The binder covers a patch of helix, loop and strand on a bacterial DUF6948 domain-containing protein. A proline, a lysine and an arginine lie close together on this surface, which also offers a histidine, an aspartate and a partly hydrophobic area around a phenylalanine. All structures are modelled, so every effect on binding is a prediction rather than a measurement.

Target sequence: MTTQQQENQQGRPVLVTTAHRGVFFGYANATDGETITLTRARLCVYWSPKLRGFMGLAAHGPDADCRIGPAADITLRAITSVVEVAAEAVARFEAAPWR

Starting antibody Fv: VH: EVQLVESGGGLVQPGGSLRLSCAASGFTFSSYIMNWVRQAPGKGLEWVGEIYNSGFGSTTHYAESVKGRFTISRDDSKNSLYLQMNSLKTEDTAVYYCARDDYEDDGFDYTYSPDAPWGQGTTVTVSS VL: DIVMTQTPLSLSVTPGQPASISCKSSQSLTEGDSDVYLNWVLQKPGQSPQRLIYEASNRASGVPDRFSGSGSGTDFTLKISRVEAEDVGVYYCMQDLSKTTFGQGTKLEIK

Predicted structure:
Amino acid sequence: MTTQQQENQQGRPVLVTTAHRGVFFGYANATDGETITLTRARLCVYWSPKLRGFMGLAAHGPDADCRIGPAADITLRAITSVVEVAAEAVARFEAAPWR
Amino acid sequence: EVQLVESGGGLVQPGGSLRLSCAASGFTFSSYIMNWVRQAPGKGLEWVGEIYNSGFGSTTHYAESVKGRFTISRDDSKNSLYLQMNSLKTEDTAVYYCARDDYEDDGFDYTYSPDAPWGQGTTVTVSS
Amino acid sequence: DIVMTQTPLSLSVTPGQPASISCKSSQSLTEGDSDVYLNWVLQKPGQSPQRLIYEASNRASGVPDRFSGSGSGTDFTLKISRVEAEDVGVYYCMQDLSKTTFGQGTKLEIK
């Protein structure tokens, strides 16, 4: 019997912005560097303006008017912010179909 | 000053078509959700539909009563909102208003901008 | 679609007296712990609609402080502390969470 999950699935859920206005949802083990490595990262291509910006996307999560890309692992450079994602928002990101 | 001016209303027979326009000025049109709202004679306000700006995919939504018959579009270079109405019914008789959302939004920051009036409306009459 | 129900549908008020209008939605209009998608709109006789209240409790620009909004979730209230003659018209609650829908309207008359 194993009681362990893959280590990289236990990273902190974050929303990361970049200098070229990229917005990524993903899971990070370290958030204090000038770069960030995300597992299962999803590009937020666009979202509903009713969420009131990327901070609202982090607080509320995506709805049907949002386009959230497929998952991939990525190391982002030129990051501008790392935003904590609310628990209910994480559930919505995980349930969002990729497009 | 913020202004919205509707035009293109008129008298049309059932089954006909009409195209409404809304000319916008005094604000950054491309940064706002735009709406059409109508009011039948002696009745309350009824939302017709909305269109997001292109930064949010130009997504449209419609009231069930008009879905499939009406199409909302915008031309940000002309600061103009449009409503194409096809297969018109007598129950579509109303004053049609153009309305801007209260928030200017670029995806990263948003600003409440509460001074946007509704337009004066344009009258559509559908009768045989 | 989210159904918005207003009560009363008609209100006759002596000038200087308070007025209160209730709005109930078929679904919660509160998203998370702070975002509220409830608005109040006034249509004065012969005029286009105008904004009164956004996000349940915030007055739009130029709206007198005798107007106040409150509520959360599915239950909302607009209050006028002292009705004046220029307050006559039809008051609508409106949600903008999922497609826009309006309440039926409450006609406010003086007398």

Binder residues are marked HC (heavy chain) or LC (light chain), target residues are unmarked, and numbering is sequential along each chain. Initially, CDR-H1 and CDR-H2 together cover W47 to K50 and D65. CDR-H3 meets T17, R21, V23, R52 and F54, while the LC reaches K50 and H60.

## Round 1: LC E31L

LC E31L improves predicted binding and is carried forward. Both side chains at this CDR-L1 position rest against H60, suggesting that leucine suits the ring better than a charged group does. Elsewhere, HC F108 and HC D109 gain contacts with F54, while HC D106 loses a backbone hydrogen bond to R21.

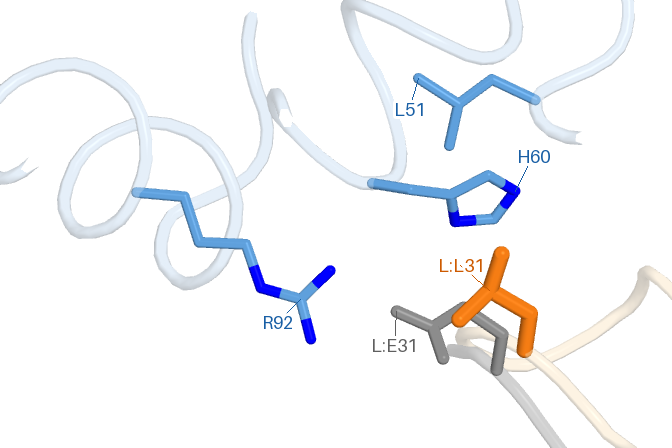
LC E31L near L51, H60 and R92, with the old side chain gray, the new one orange and target residues blue. These views use one predicted model apiece and draw its polar contacts as dashes; the text goes by what most predictions agree on, which may be fewer bonds.

## Round 2: HC F108V

With HC F108V, the modelled interface deteriorates. The CDR-H3 phenylalanine lies against T17, R21, V23 and F54 and shares a backbone hydrogen bond with F54. Valine reaches only R21, and the salt bridge from HC D106 to R21 disappears. The smaller side chain probably cannot span this patch.

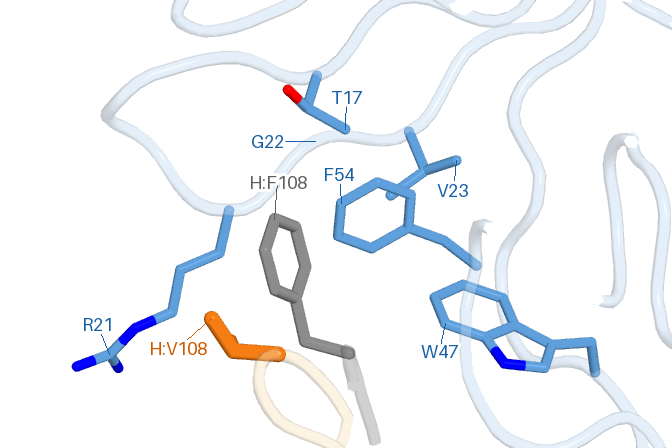
HC F108V beside T17, R21, V23 and F54.

## Round 3: HC F56Y

HC F56Y leaves predicted binding essentially unchanged and is not kept. Either ring at this CDR-H2 position covers W47, S48 and P49, so the hydroxyl appears to add little.

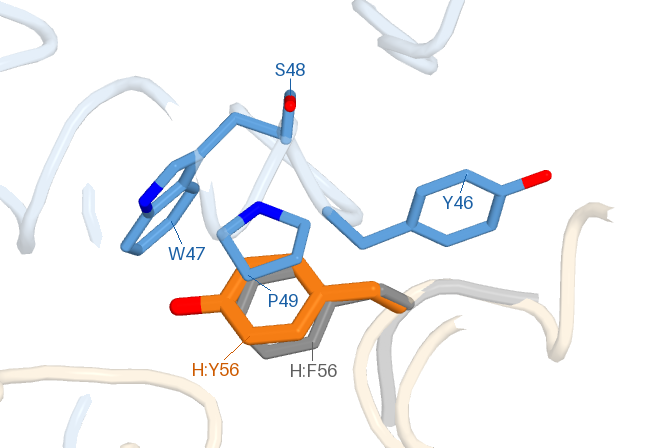
HC F56Y alongside W47, S48 and P49.

## Round 4: HC F108L and LC L31Q/D35L

HC F108L with LC L31Q/D35L scores below the best design so far. The variant cannot be placed reliably, so its contacts are unknown. Removing the ring beside F54 could be costly, as could altering LC L31 and LC D35, which both touched H60, the latter also through a hydrogen bond.

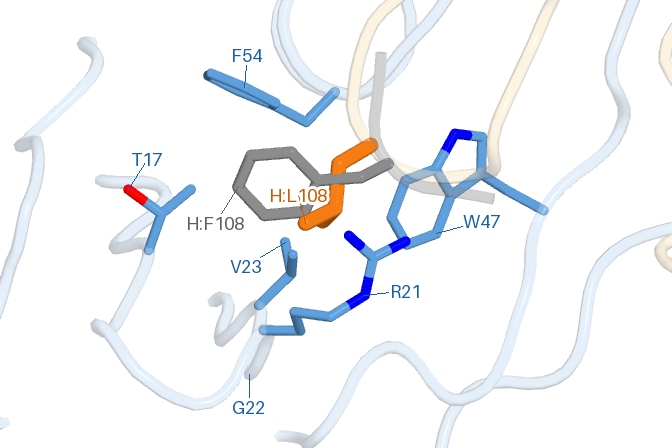
The site of HC F108L, with T17, R21, V23 and F54.

## Round 5: LC D96Y

Predicted binding is about the same with LC D96Y, and aspartate stays. This CDR-L3 residue keeps its backbone hydrogen bond to K50, which may explain why so different a side chain is tolerated.

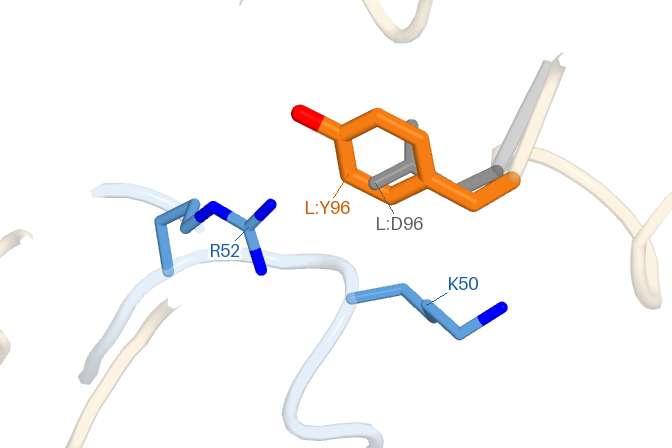
LC D96Y near K50 and R52.

## Round 6: HC D109S/Y110F

The modelled interface improves with HC D109S/Y110F, and both CDR-H3 substitutions are retained. Serine gives up the aspartate's contact with F54, while phenylalanine keeps the tyrosine's packing against R52 and also meets G53. HC D106 regains its backbone hydrogen bond to R21, though HC F108 loses its own to F54. A less polar ring may suit R52, but neither substitution is tested alone.

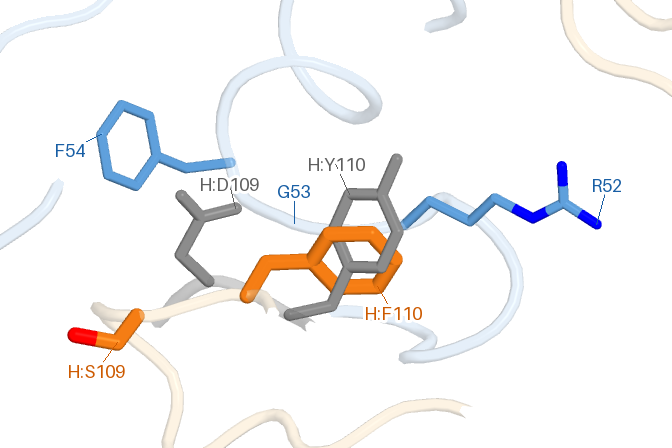
HC D109S/Y110F beside R52, G53 and F54.

## Round 7: HC T59A/D105R and LC V36T

Combining HC T59A/D105R with LC V36T greatly reduces predicted binding and yields no dependable placement. Previously, HC T59 grazed D65, HC D105 grazed P49 and G53, and the LC V36 backbone bonded to R52. An arginine near the positive K50 and R52 might be repelled, but no contacts confirm this.

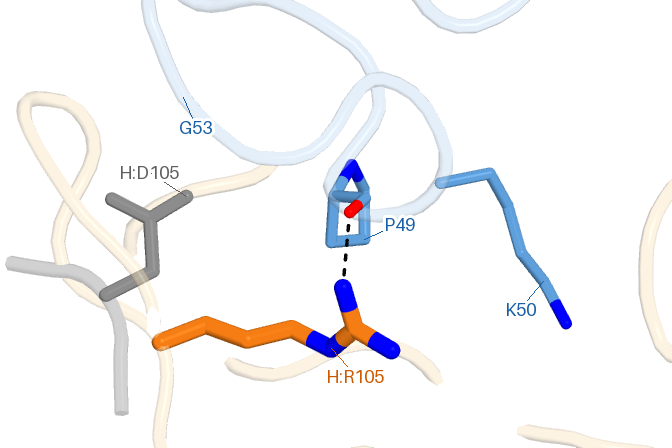
The site of HC D105R, with P49, K50 and G53.

## Round 8: HC Y52V/F56N and LC L31P

HC Y52V/F56N with LC L31P scores far below the best design so far, and its binding geometry is uncertain. It removes two CDR-H2 rings that covered P49, including the tyrosine that hydrogen-bonded to S48 and D65. Proline may also distort CDR-L1 near H60. These effects cannot be separated.

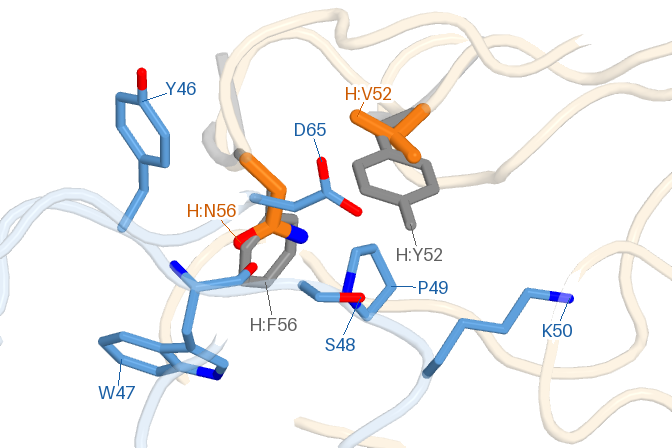
The sites of HC Y52V/F56N, with W47, S48, P49 and D65.

## Round 9: LC L31Q/G32E

Predicted binding is sharply reduced by LC L31Q/G32E, and no trustworthy complex emerges. Glutamine replaces the leucine against H60, and glutamate replaces a glycine that brushed H60 and E88. Poorer packing, crowding and repulsion from E88 are all possible causes.

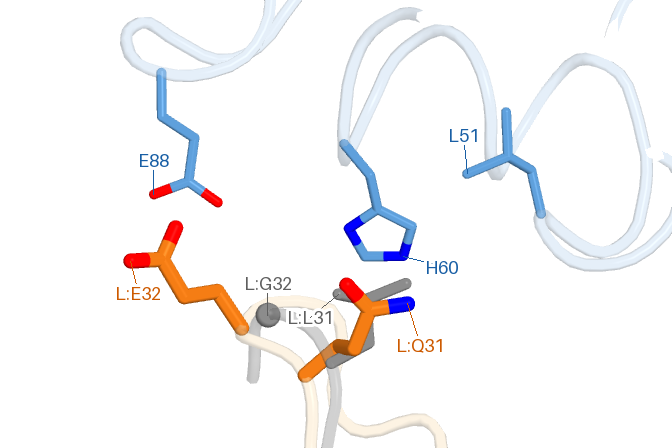
LC L31Q/G32E laid onto the earlier design's pose, near L51, H60 and E88.

## Round 10: HC I33T/F56H/S109D

HC I33T/F56H/S109D scores above the best design so far and replaces it. Histidine stays against P49 and adds a hydrogen bond to the W47 backbone, which a phenylalanine side chain cannot make. The restored aspartate again touches F54. In CDR-H1, threonine only skims P49, where isoleucine covered P49 and K50. The new contacts plausibly outweigh the lost packing, although credit belongs to the combination.

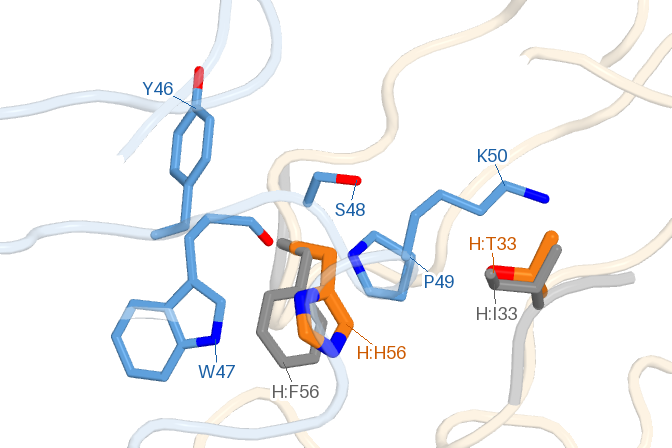
HC I33T/F56H near W47, P49 and K50.

## Round 11: HC H56N

HC H56N makes little difference to predicted binding, so histidine remains. Asparagine preserves both the bond to the W47 backbone and the contact with P49, suggesting that a compact hydrogen-bonding group suffices without a ring.

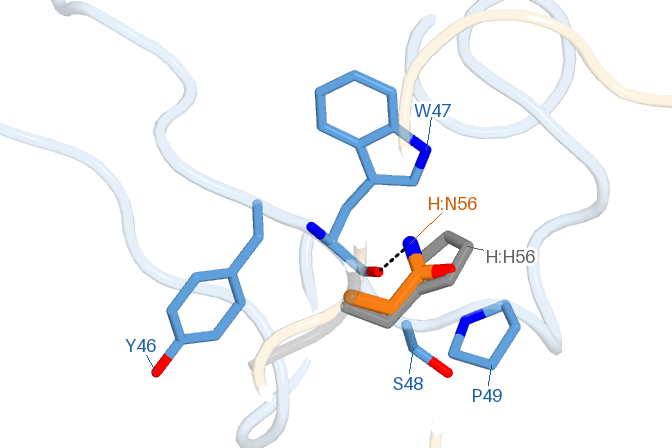
HC H56N alongside W47, S48 and P49.

## Round 12: LC T100Q

LC T100Q scores level with the best design so far and is set aside. The CDR-L3 threonine only grazes K50, and glutamine makes no lasting contact, although LC K99 gains a backbone hydrogen bond to K50. The position appears peripheral.

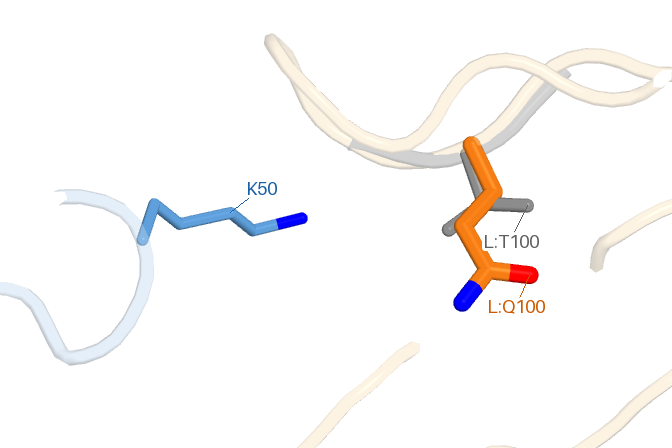
LC T100Q near K50.

## Round 13: HC Y52H and LC V36L/Y37S

The modelled interface deteriorates severely with HC Y52H and LC V36L/Y37S. Histidine still touches P49 but loses the tyrosine's hydrogen bond to D65. In CDR-L1, leucine loses the backbone bond to R52, and serine neither bonds to the K50 backbone nor rests against R52. Both tyrosine replacements are probably too short, and a new salt bridge from LC D96 to R52 does not compensate.

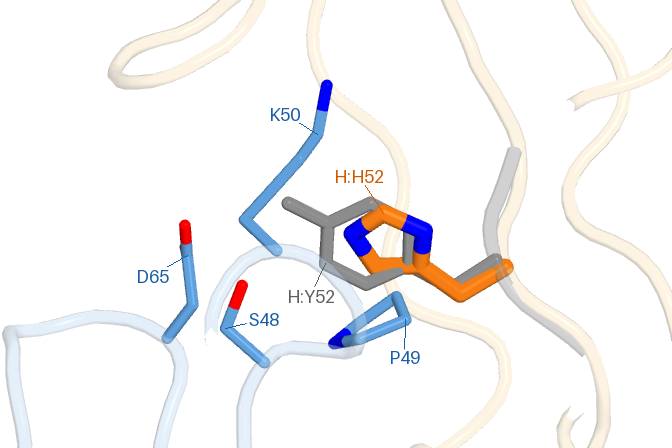
HC Y52H beside S48, P49, K50 and D65.

## Round 14: HC F110W and LC L97T

HC F110W with LC L97T reduces predicted binding. Tryptophan keeps the packing against R52 and adds a hydrogen bond to its backbone, while LC position 97 stays at the fringe of K50. However, LC V36 and LC D96 lose their backbone bonds to R52 and K50, respectively, perhaps because the larger ring shifts the fit.

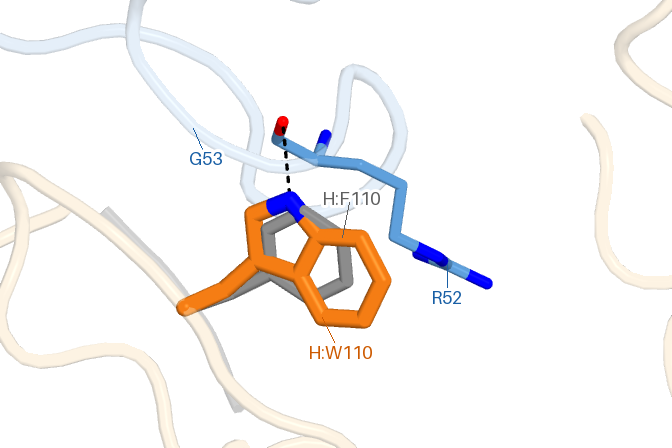
HC F110W beside R52 and G53.

## Round 15: HC D109Y

With HC D109Y, predicted binding is effectively unchanged, and aspartate is kept. Tyrosine trades contact with F54 for contact with R21, apparently an even exchange.

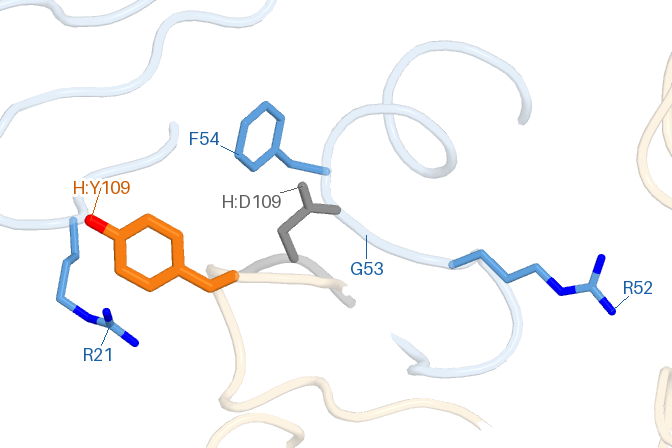
HC D109Y near R21, R52, G53 and F54.

## Round 16: HC H56W/F110Y

HC H56W/F110Y scores far below the best design so far. Tryptophan lies against Y46, giving up P49 and the bond to the W47 backbone, while tyrosine keeps R52 and adds G53. The lost contacts suggest excess bulk at HC position 56, but the added hydroxyl may contribute too.

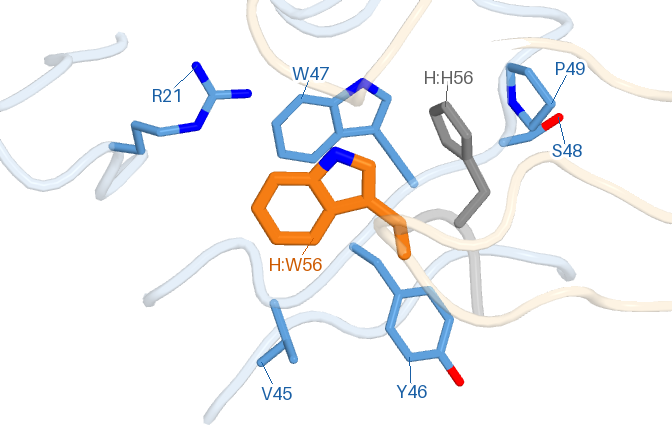
HC H56W near Y46, W47 and P49.

## What the target favors

The best design overall comes from round 10. It carries HC I33T/F56H/Y110F and LC E31L and is predicted to bind far better than the start.

Final sequence: VH: EVQLVESGGGLVQPGGSLRLSCAASGFTFSSYTMNWVRQAPGKGLEWVGEIYNSGHGSTTHYAESVKGRFTISRDDSKNSLYLQMNSLKTEDTAVYYCARDDYEDDGFDFTYSPDAPWGQGTTVTVSS VL: DIVMTQTPLSLSVTPGQPASISCKSSQSLTLGDSDVYLNWVLQKPGQSPQRLIYEASNRASGVPDRFSGSGSGTDFTLKISRVEAEDVGVYYCMQDLSKTTFGQGTKLEIK

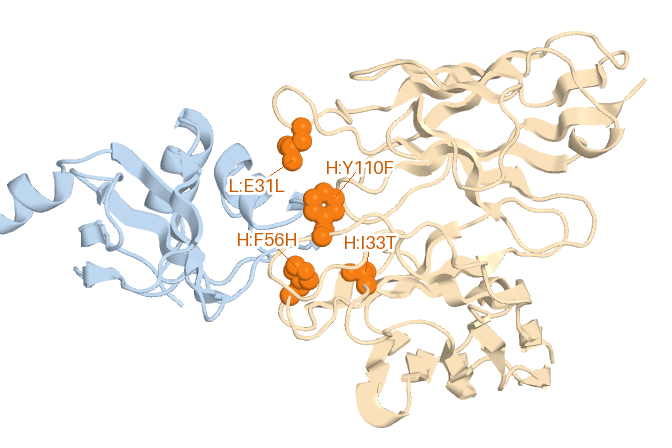
The final complex, with the target pale blue, the binder pale orange and side chains that differ from the start as orange spheres.

The predictions favor phenylalanine at HC 108, spanning T17, R21, V23 and F54, and a nonpolar leucine at LC 31 against H60. Single substitutions support both choices. Evidence drawn largely from combinations favors tyrosines at HC 52 and LC 37 to reach D65 and the K50 backbone, phenylalanine at HC 110 against R52, and histidine or asparagine at HC 56 to bond with the W47 backbone. Acidic HC E50, HC D106 and LC E55 form modelled salt bridges with K50, R21 and R52, respectively, though none is varied.

LC 96, LC 100 and HC 109 appear more tolerant. The predictions disfavor shrinking HC 108 and, less certainly, shortening the two tyrosines, placing tryptophan at HC 56 or HC 110, putting glutamine or proline at LC 31, or adding charges near like charges on the target.